The nanobody covered a largely helical face of acyl carrier protein, where exposed hydrophobic side chains lay among many acidic ones. All structures and effects on binding described here were estimates from structure prediction, and none was measured.

The target sequence was MSRHQEIFKLVEGLIKDHKGSEYEVTLDLDLRKDLEVDSVDLMEYIIYLEEAYQIDIPDKDIDAMATVGDMVDYVLKKTSK

The starting nanobody sequence was QVQLVESGGGLAQAGGSLRLSCAASGRTDGINLMAWFRQPPGKEREFVAAGRWSRDKTYYADSVKGRFTISRDNAKNTVYLQMNSLKPEDTAVYYCAATEKLTPSIFRNAAYWGQGTQVTVSS

Predicted complex (target, then binder):
Amino acid sequence: MSRHQEIFKLVEGLIKDHKGSEYEVTLDLDLRKDLEVDSVDLMEYIIYLEEAYQIDIPDKDIDAMATVGDMVDYVLKKTSK
Amino acid sequence: QVQLVESGGGLAQAGGSLRLSCAASGRTDGINLMAWFRQPPGKEREFVAAGRWSRDKTYYADSVKGRFTISRDNAKNTVYLQMNSLKPEDTAVYYCAATEKLTPSIFRNAAYWGQGTQVTVSS
């Protein structure tokens, strides 16, 4: 499984834990408009990702993430080394 | 196993400041995250701020960014919430919370909670 697929599966798991196991998660899913998570829920995802991958995600980068794909790409970039 | 005691609440004027403290006792060596929540009158409890001390990282709700600061005393198991530029909307019971492990629902299912301290901000 590629690193992109591994990161996506983890993010998918976070969202399904919140929304239910039958909720469809795609890379194009908008974190705020389609997913409709509030700022607390998004922060929970961010903290979990930071711990799982041992990275720090500053607020400006969180604000710039629009979709699930953006979140996966961000983590992939931050863990490339 | 872990007990949390809040203090520092009280009455403040709009634009004023208060500093809340949360003292942790017991088996605190496993605590990963400490946080502040508040419950405004007639509303659900909401997240205010959190600190993850192993990575020296803090988190804030949008409604308090730039006004509130969470910090820790390195010599004590105490976390603080410095509240500046207070507004009447900040009126609430403030709770300290702590958790040992990070799970997807960490703010909803914190392992330990304090009794709360009342903050009232008048105009």

Residues were numbered sequentially along each chain, without an antibody numbering scheme. The target presented Val40, Met43 and Ile47, bordered by Asp41, Glu44, Glu50, Glu51 and Asp56, with Leu14 and Asp17 on a neighbouring helix. Each step altered the working design, the best obtained so far. Throughout, changed residues belong to the binder and the partners they touch to the target.

The first step changed proline 104 to histidine and serine 105 to aspartate in CDR3. The proline had rested against Leu14, Asp17 and Tyr48, while the serine only grazed Asp17 and Glu44. Once these changes were made, the predicted interaction remained about as strong, and the working design was retained. His104 kept the packing and hydrogen-bonded to Asp17, but Asp105 brought a negative charge near Glu44, which may have offset any gain.

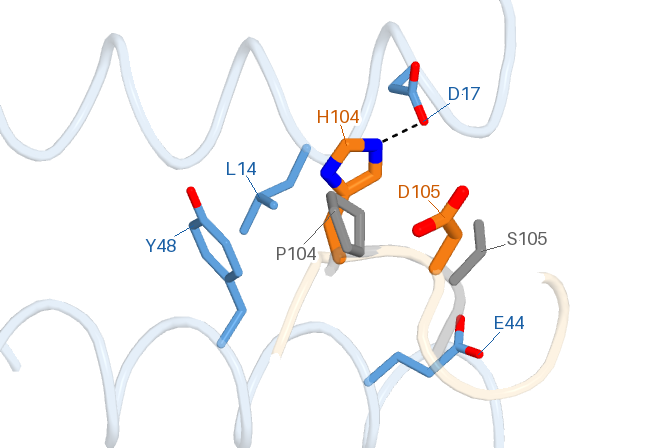
Proline 104 to histidine and serine 105 to aspartate near target Leu14, Asp17, Glu44 and Tyr48, with old side chains gray, new ones orange and target residues blue. The close-ups each come from a single predicted structure, whose polar contacts are dashed; the text goes by what most predictions agree on, which may be fewer bonds.

The second step changed leucine 33 to methionine in CDR1, with arginine 52 to glutamine and arginine 55 to leucine in CDR2. Leu33 had touched Ile47, and the arginines had formed salt bridges with Glu50 and Asp56 respectively, Arg55 also hydrogen-bonding to Gln54 and the Ile55 backbone. Predicted binding stayed level, and the changes were dropped. Met33 still met Ile47, Gln52 hydrogen-bonded to Glu51, and Leu55 lay against Glu50 and Gln54, perhaps compensating for the lost charge pairs.

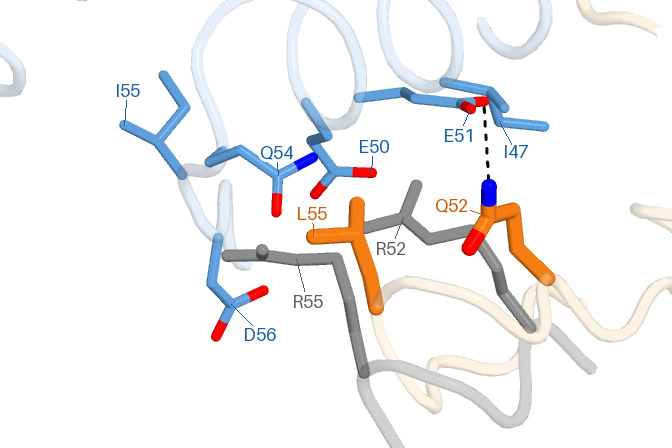
Arginine 55 to leucine and arginine 52 to glutamine near target Glu50, Glu51, Gln54 and Asp56.

Next came arginine 55 to lysine and, in CDR3, leucine 102 to aspartate. The arginine had engaged Gln54, Ile55 and Asp56, and the leucine had leaned on Ile47 and Glu51. Bearing these substitutions, the binder was expected to bind with much the same strength, so neither was kept. Both new residues scarcely reached the target, but the pose shifted and the binder's Asn32 and Leu33 met Glu51, possibly making up the difference.

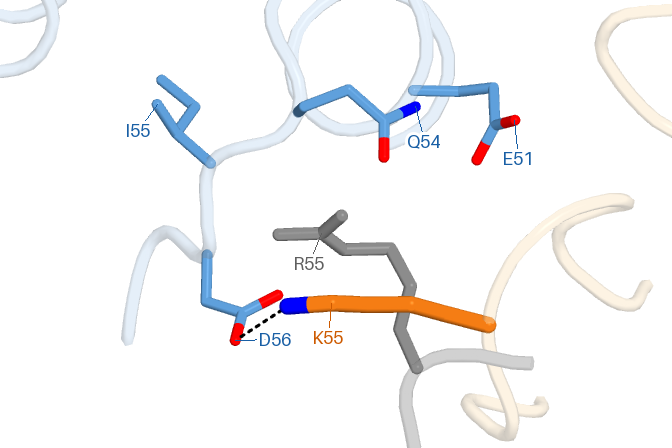
Arginine 55 to lysine near target Gln54, Ile55 and Asp56.

The fourth step changed lysine 57 to arginine in CDR2, where the lysine had paired with Glu50 and hydrogen-bonded to the backbone of target Ile57. The computed verdict was neutral for binding, and the working design stood. Arginine reproduced both interactions, suggesting that either long, positive side chain could serve.

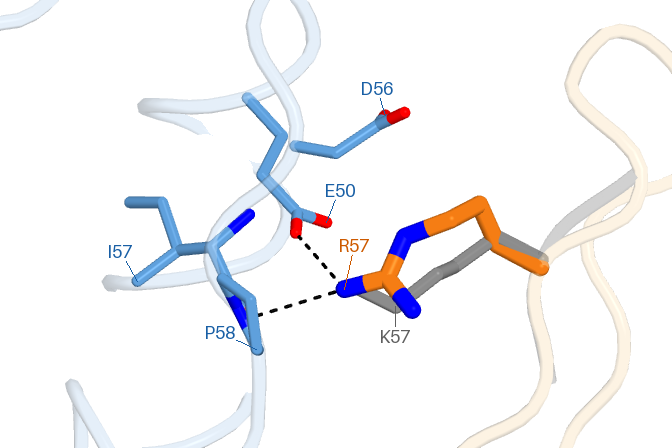
Lysine 57 to arginine near target Glu50, Asp56 and Ile57.

The fifth step combined arginine 52 to threonine with isoleucine 106 to valine in CDR3. These residues had contacted Glu50 and Ile47 respectively. With both replaced, the modelled interaction was preserved, and the pair was set aside. The shorter side chains made little contact, but the binder's Ser54 and Arg55 engaged Glu51, so the acidic edge apparently offered alternative partners.

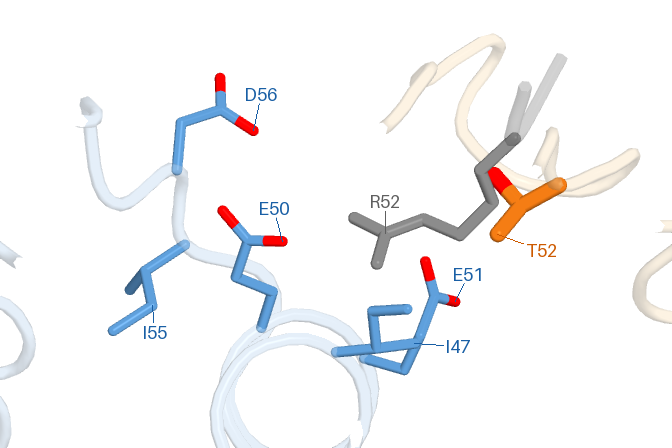
Arginine 52 to threonine near target Glu50 and Glu51.

The sixth step changed leucine 102 to isoleucine and proline 104 to asparagine. The leucine had lain against Ile47 and Glu51, and the proline against Leu14, Asp17 and Tyr48. Predicted binding rose, and this variant became the working design. Ile102 kept the same partners, while Asn104 stayed on Leu14 and hydrogen-bonded to Asp17. Histidine had made such a bond without a net gain, so that bond alone was an uncertain explanation, and the contributions of the two changes could not be separated.

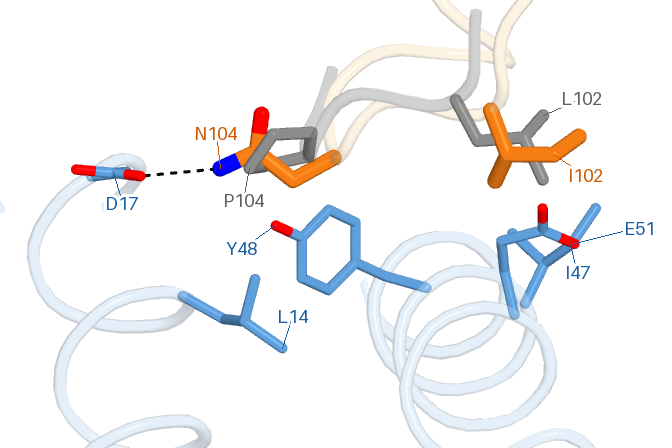
Proline 104 to asparagine and leucine 102 to isoleucine near target Leu14, Asp17, Ile47 and Glu51.

Isoleucine 106 to valine was then tried alone, the isoleucine by now only brushing Glu44 and Ile47. Bearing valine, the binder was predicted to bind far more strongly, and the change was carried forward. Val106 settled against Ile47 and hydrogen-bonded through its backbone to Glu44. In CDR1, Asn32 gained a hydrogen bond to Glu51 and Leu33 met Ile47, although the binder's Arg52 lost its salt bridge to Glu50. The smaller side chain probably let the loop seat better, a benefit that seemed to depend on context, since the fifth step had shown no gain.

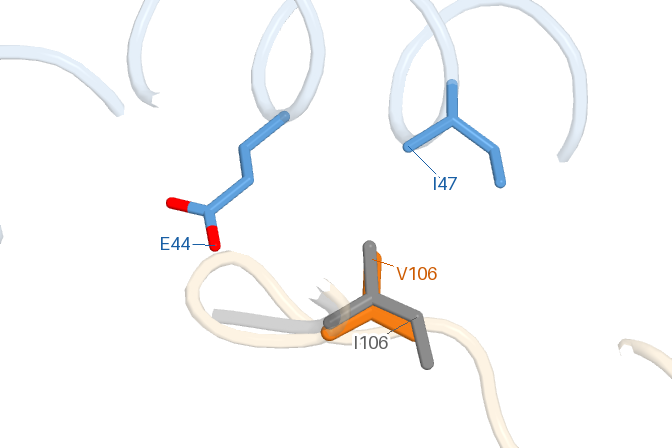
Isoleucine 106 to valine near target Glu44 and Ile47.

The eighth step changed asparagine 32 to leucine, lysine 57 to arginine and, in CDR3, phenylalanine 107 to tyrosine. Asn32 had bonded to Glu51 and Lys57 to Glu50 and Ile57, while Phe107 covered Val40, Met43, Glu44 and Ile47. The computed effect was strongly destabilizing for binding, and the variant was discarded. Tyr107 kept the ring's contacts and Arg57 added a salt bridge to target Asp59, but Leu32 could not hydrogen-bond to Glu51, and the binder's Leu33 left Ile47. Weaker CDR1 contact or the cost of burying a hydroxyl could have been responsible.

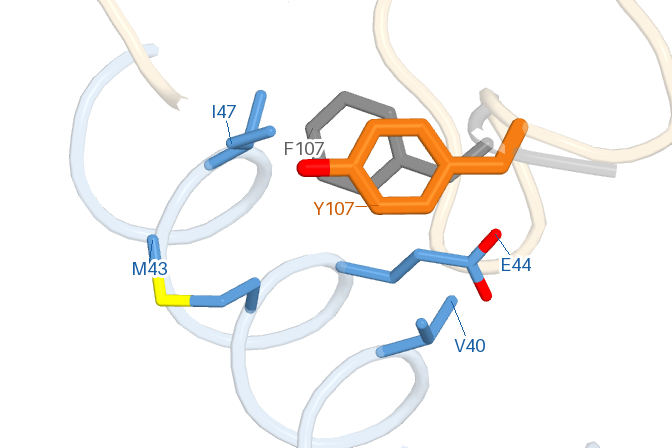
Phenylalanine 107 to tyrosine near target Val40, Met43, Glu44 and Ile47.

The ninth step changed asparagine 32 to isoleucine and phenylalanine 107 to glycine, at the same contacts with Glu51 and the hydrophobic patch. Once both were in place, the predicted interaction was severely undermined, and neither was kept. No reliable binding geometry emerged. Glycine would have stripped away the ring covering the patch and loosened the loop, though the loss of Asn32 may also have mattered.

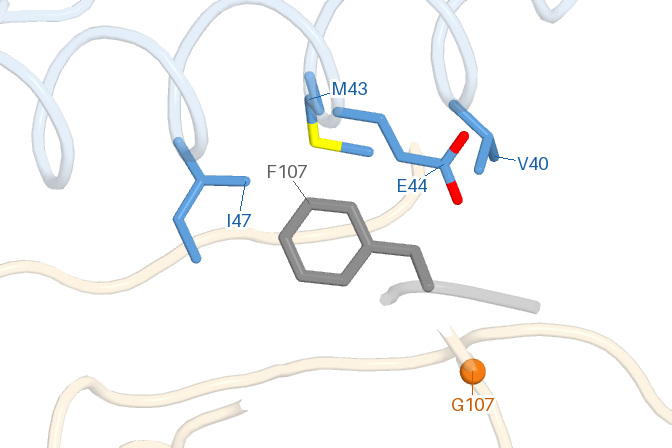
Phenylalanine 107 to glycine, overlaid on the working design's pose, near target Val40, Met43, Glu44 and Ile47.

The tenth step changed lysine 57 to arginine, serine 105 to arginine and, in CDR3, alanine 111 to aspartate. The lysine had held Glu50 and Ile57, the serine had skimmed Glu44, and the alanine had lacked a steady partner. Modelled binding increased, and all three changes entered the working design. Arg57 bridged Glu50 and Asp59 while keeping its backbone partner. Arg105 formed a salt bridge with Asp17 and hydrogen bonds to His18 and the Asp17 backbone, whereas Asp111 made no lasting contact. The arginines plausibly suited this acidic surface, although Arg57 alone had earlier been neutral.

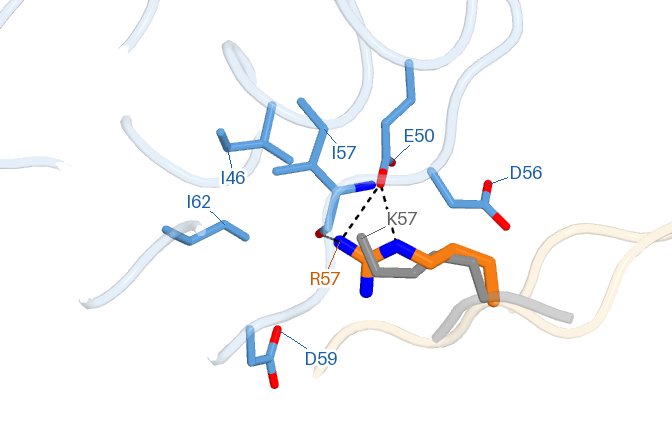
Lysine 57 to arginine near target Glu50, Ile57 and Asp59.

The following step changed arginine 57 to lysine and tyrosine 59 to asparagine in CDR2. The arginine had linked Glu50, Ile57 and Asp59, and the tyrosine had lain across Ile47 and Glu50, hydrogen-bonding to the latter. With these substitutions, the binder was expected to bind much less strongly, and they were rejected. Lys57 paired with Glu50 and Asp56, but Asn59 merely grazed Met43. Because lysine had served adequately before, loss of the tyrosine was the likelier cause.

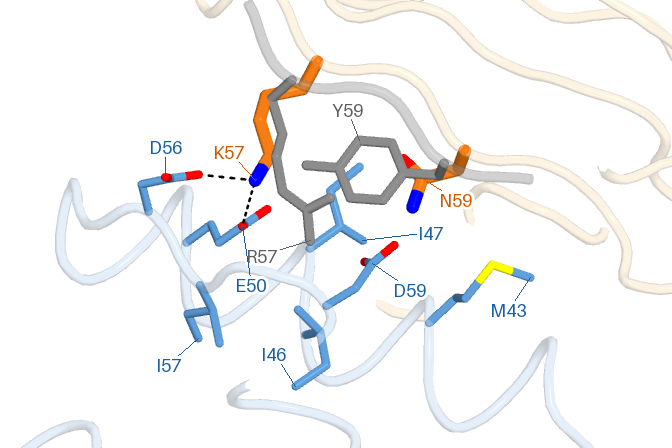
Arginine 57 to lysine and tyrosine 59 to asparagine near target Met43, Ile47, Glu50 and Asp59.

The twelfth step changed valine 106 to leucine, where the valine had touched Ile47 and bonded through its backbone to Glu44. The prediction was markedly destabilizing, so valine remained. Leu106 kept both interactions, yet the binder's Asn32 lost Glu51, Leu33 lost Ile47, and framework Phe47 lost Met43. Together with the isoleucine result, this suggested that extra bulk here disturbed how the rest of the binder sat.

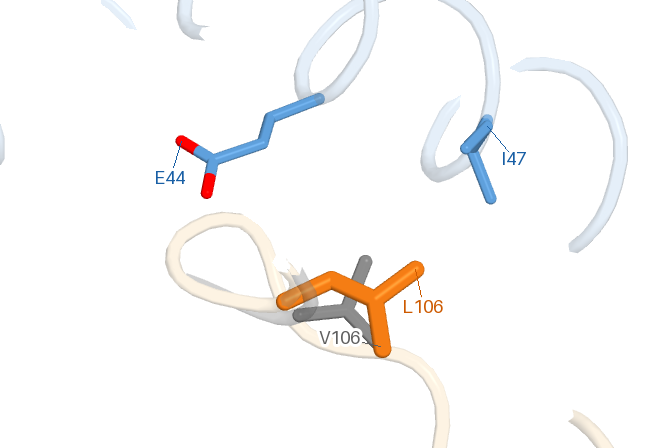
Valine 106 to leucine near target Glu44 and Ile47.

The thirteenth step changed tyrosine 59 to phenylalanine, threonine 103 to aspartate in CDR3, and phenylalanine 107 to glycine. Tyr59 had engaged Ile47 and Glu50, Thr103 had just reached Tyr48, and Phe107 had covered Met43, Glu44 and Ile47. After these changes, the modelled interaction was greatly weakened, and the working design stood. As with the earlier glycine variant, no dependable pose was found, which pointed to the missing ring without isolating it.

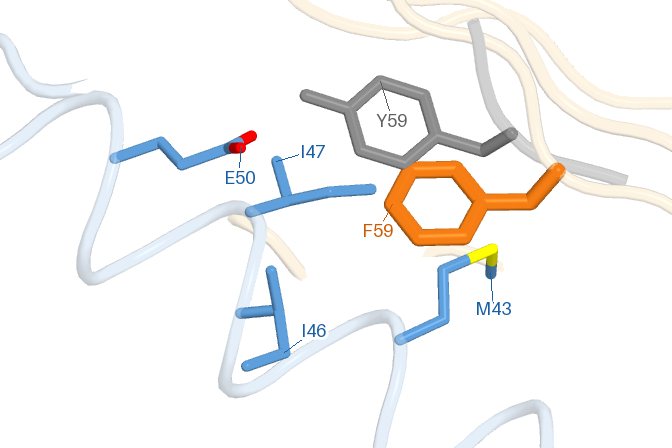
Tyrosine 59 to phenylalanine near target Met43, Ile47 and Glu50.

The fourteenth step changed leucine 33 to tyrosine, tyrosine 59 to phenylalanine and threonine 103 to valine. The old residues had met Ile47, Ile47 with Glu50, and the fringe of Tyr48, respectively. Predicted binding fell sharply, and none was retained. Tyr33 found no stable contact, Phe59 lay on Met43 and Ile47 without a hydroxyl for Glu50, and Val103 stayed peripheral. The binder's Asn104 also lost its hold on His18, so several losses probably combined.

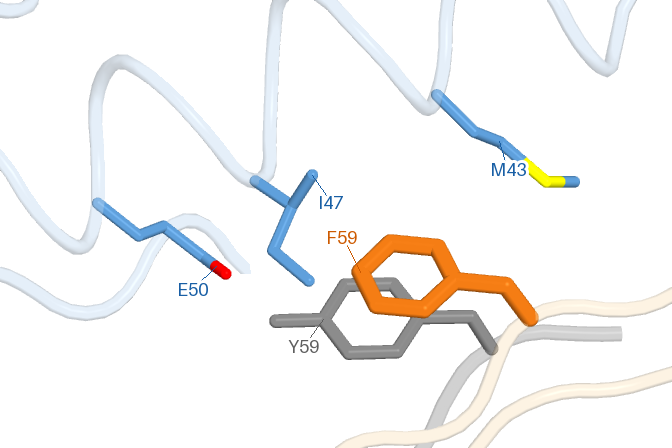
Tyrosine 59 to phenylalanine near target Met43, Ile47 and Glu50.

The fifteenth step changed asparagine 104 to glutamine. The asparagine had nestled among Leu14, His18 and Tyr45, hydrogen-bonding to Asp17, His18 and the Leu14 backbone. Bearing glutamine, the binder was predicted to bind less strongly, and asparagine was kept. Gln104 rested on Leu14, Asp17 and Tyr48 without those hydrogen bonds, presumably because the extra methylene carried its amide out of position.

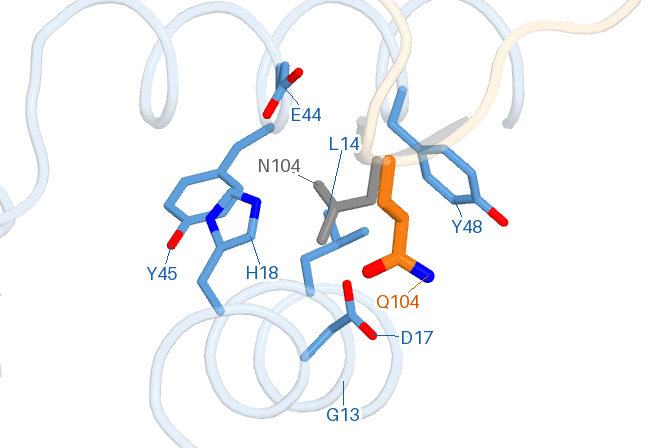
Asparagine 104 to glutamine near target Leu14, Asp17, His18, Tyr45 and Tyr48.

The sixteenth step changed tyrosine 59 to glutamine, threonine 103 to leucine and phenylalanine 107 to tyrosine. The original residues had contacted Ile47 and Glu50, the edge of Tyr48, and the patch around Met43, respectively. The computed verdict was heavily destabilizing, and the variant was abandoned. Tyr107 maintained the ring's packing and Leu103 hardly touched the target, but Gln59 reached only Met43 and the CDR1 contacts were lost. Removal of Tyr59 again seemed a likely contributor.

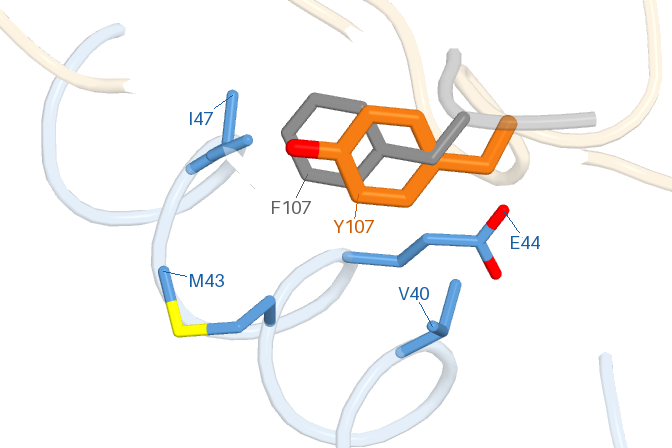
Phenylalanine 107 to tyrosine near target Val40, Met43, Glu44 and Ile47.

The best design overall was that of the tenth step, with a confidently modelled interface and predicted binding far above the start. It carried lysine 57 to arginine, leucine 102 to isoleucine, proline 104 to asparagine, serine 105 to arginine, isoleucine 106 to valine and alanine 111 to aspartate.

Its sequence was QVQLVESGGGLAQAGGSLRLSCAASGRTDGINLMAWFRQPPGKEREFVAAGRWSRDRTYYADSVKGRFTISRDNAKNTVYLQMNSLKPEDTAVYYCAATEKITNRVFRNADYWGQGTQVTVSS

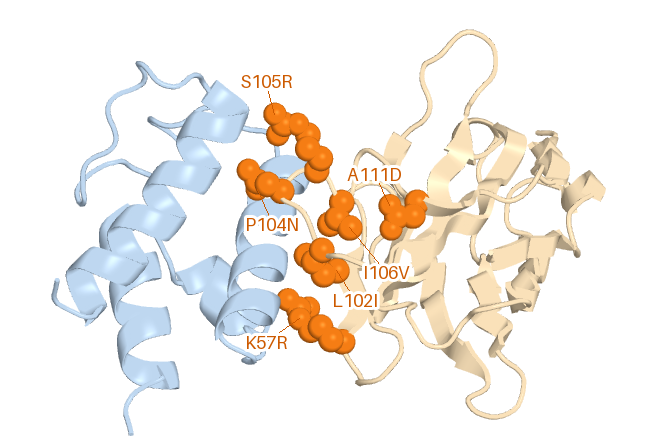
The whole final complex, with the target pale blue, the binder pale orange and side chains differing from the start as orange spheres.

Taken together, the predictions favored a binder that covered target Met43 and Ile47 with Phe107, Tyr59 and the aliphatic residues at 33, 102 and 106, while its CDR3 backbone bonded to Glu44. Around this core they favored polar and positive side chains: Asn104 and Arg105 at target Asp17 and His18, Asn32 at Glu51, Arg57 at Glu50 and Asp59, and the unvaried Arg108 at Asp38 and Asp41. Binder positions 52 and 55 were more forgiving, at least in the starting design. The clearest preferences concerned size, with valine favored over isoleucine or leucine at 106 and asparagine over glutamine at 104. The predictions also argued against replacing Tyr59, Phe107 or Asn32, although each of these was only ever changed alongside other residues.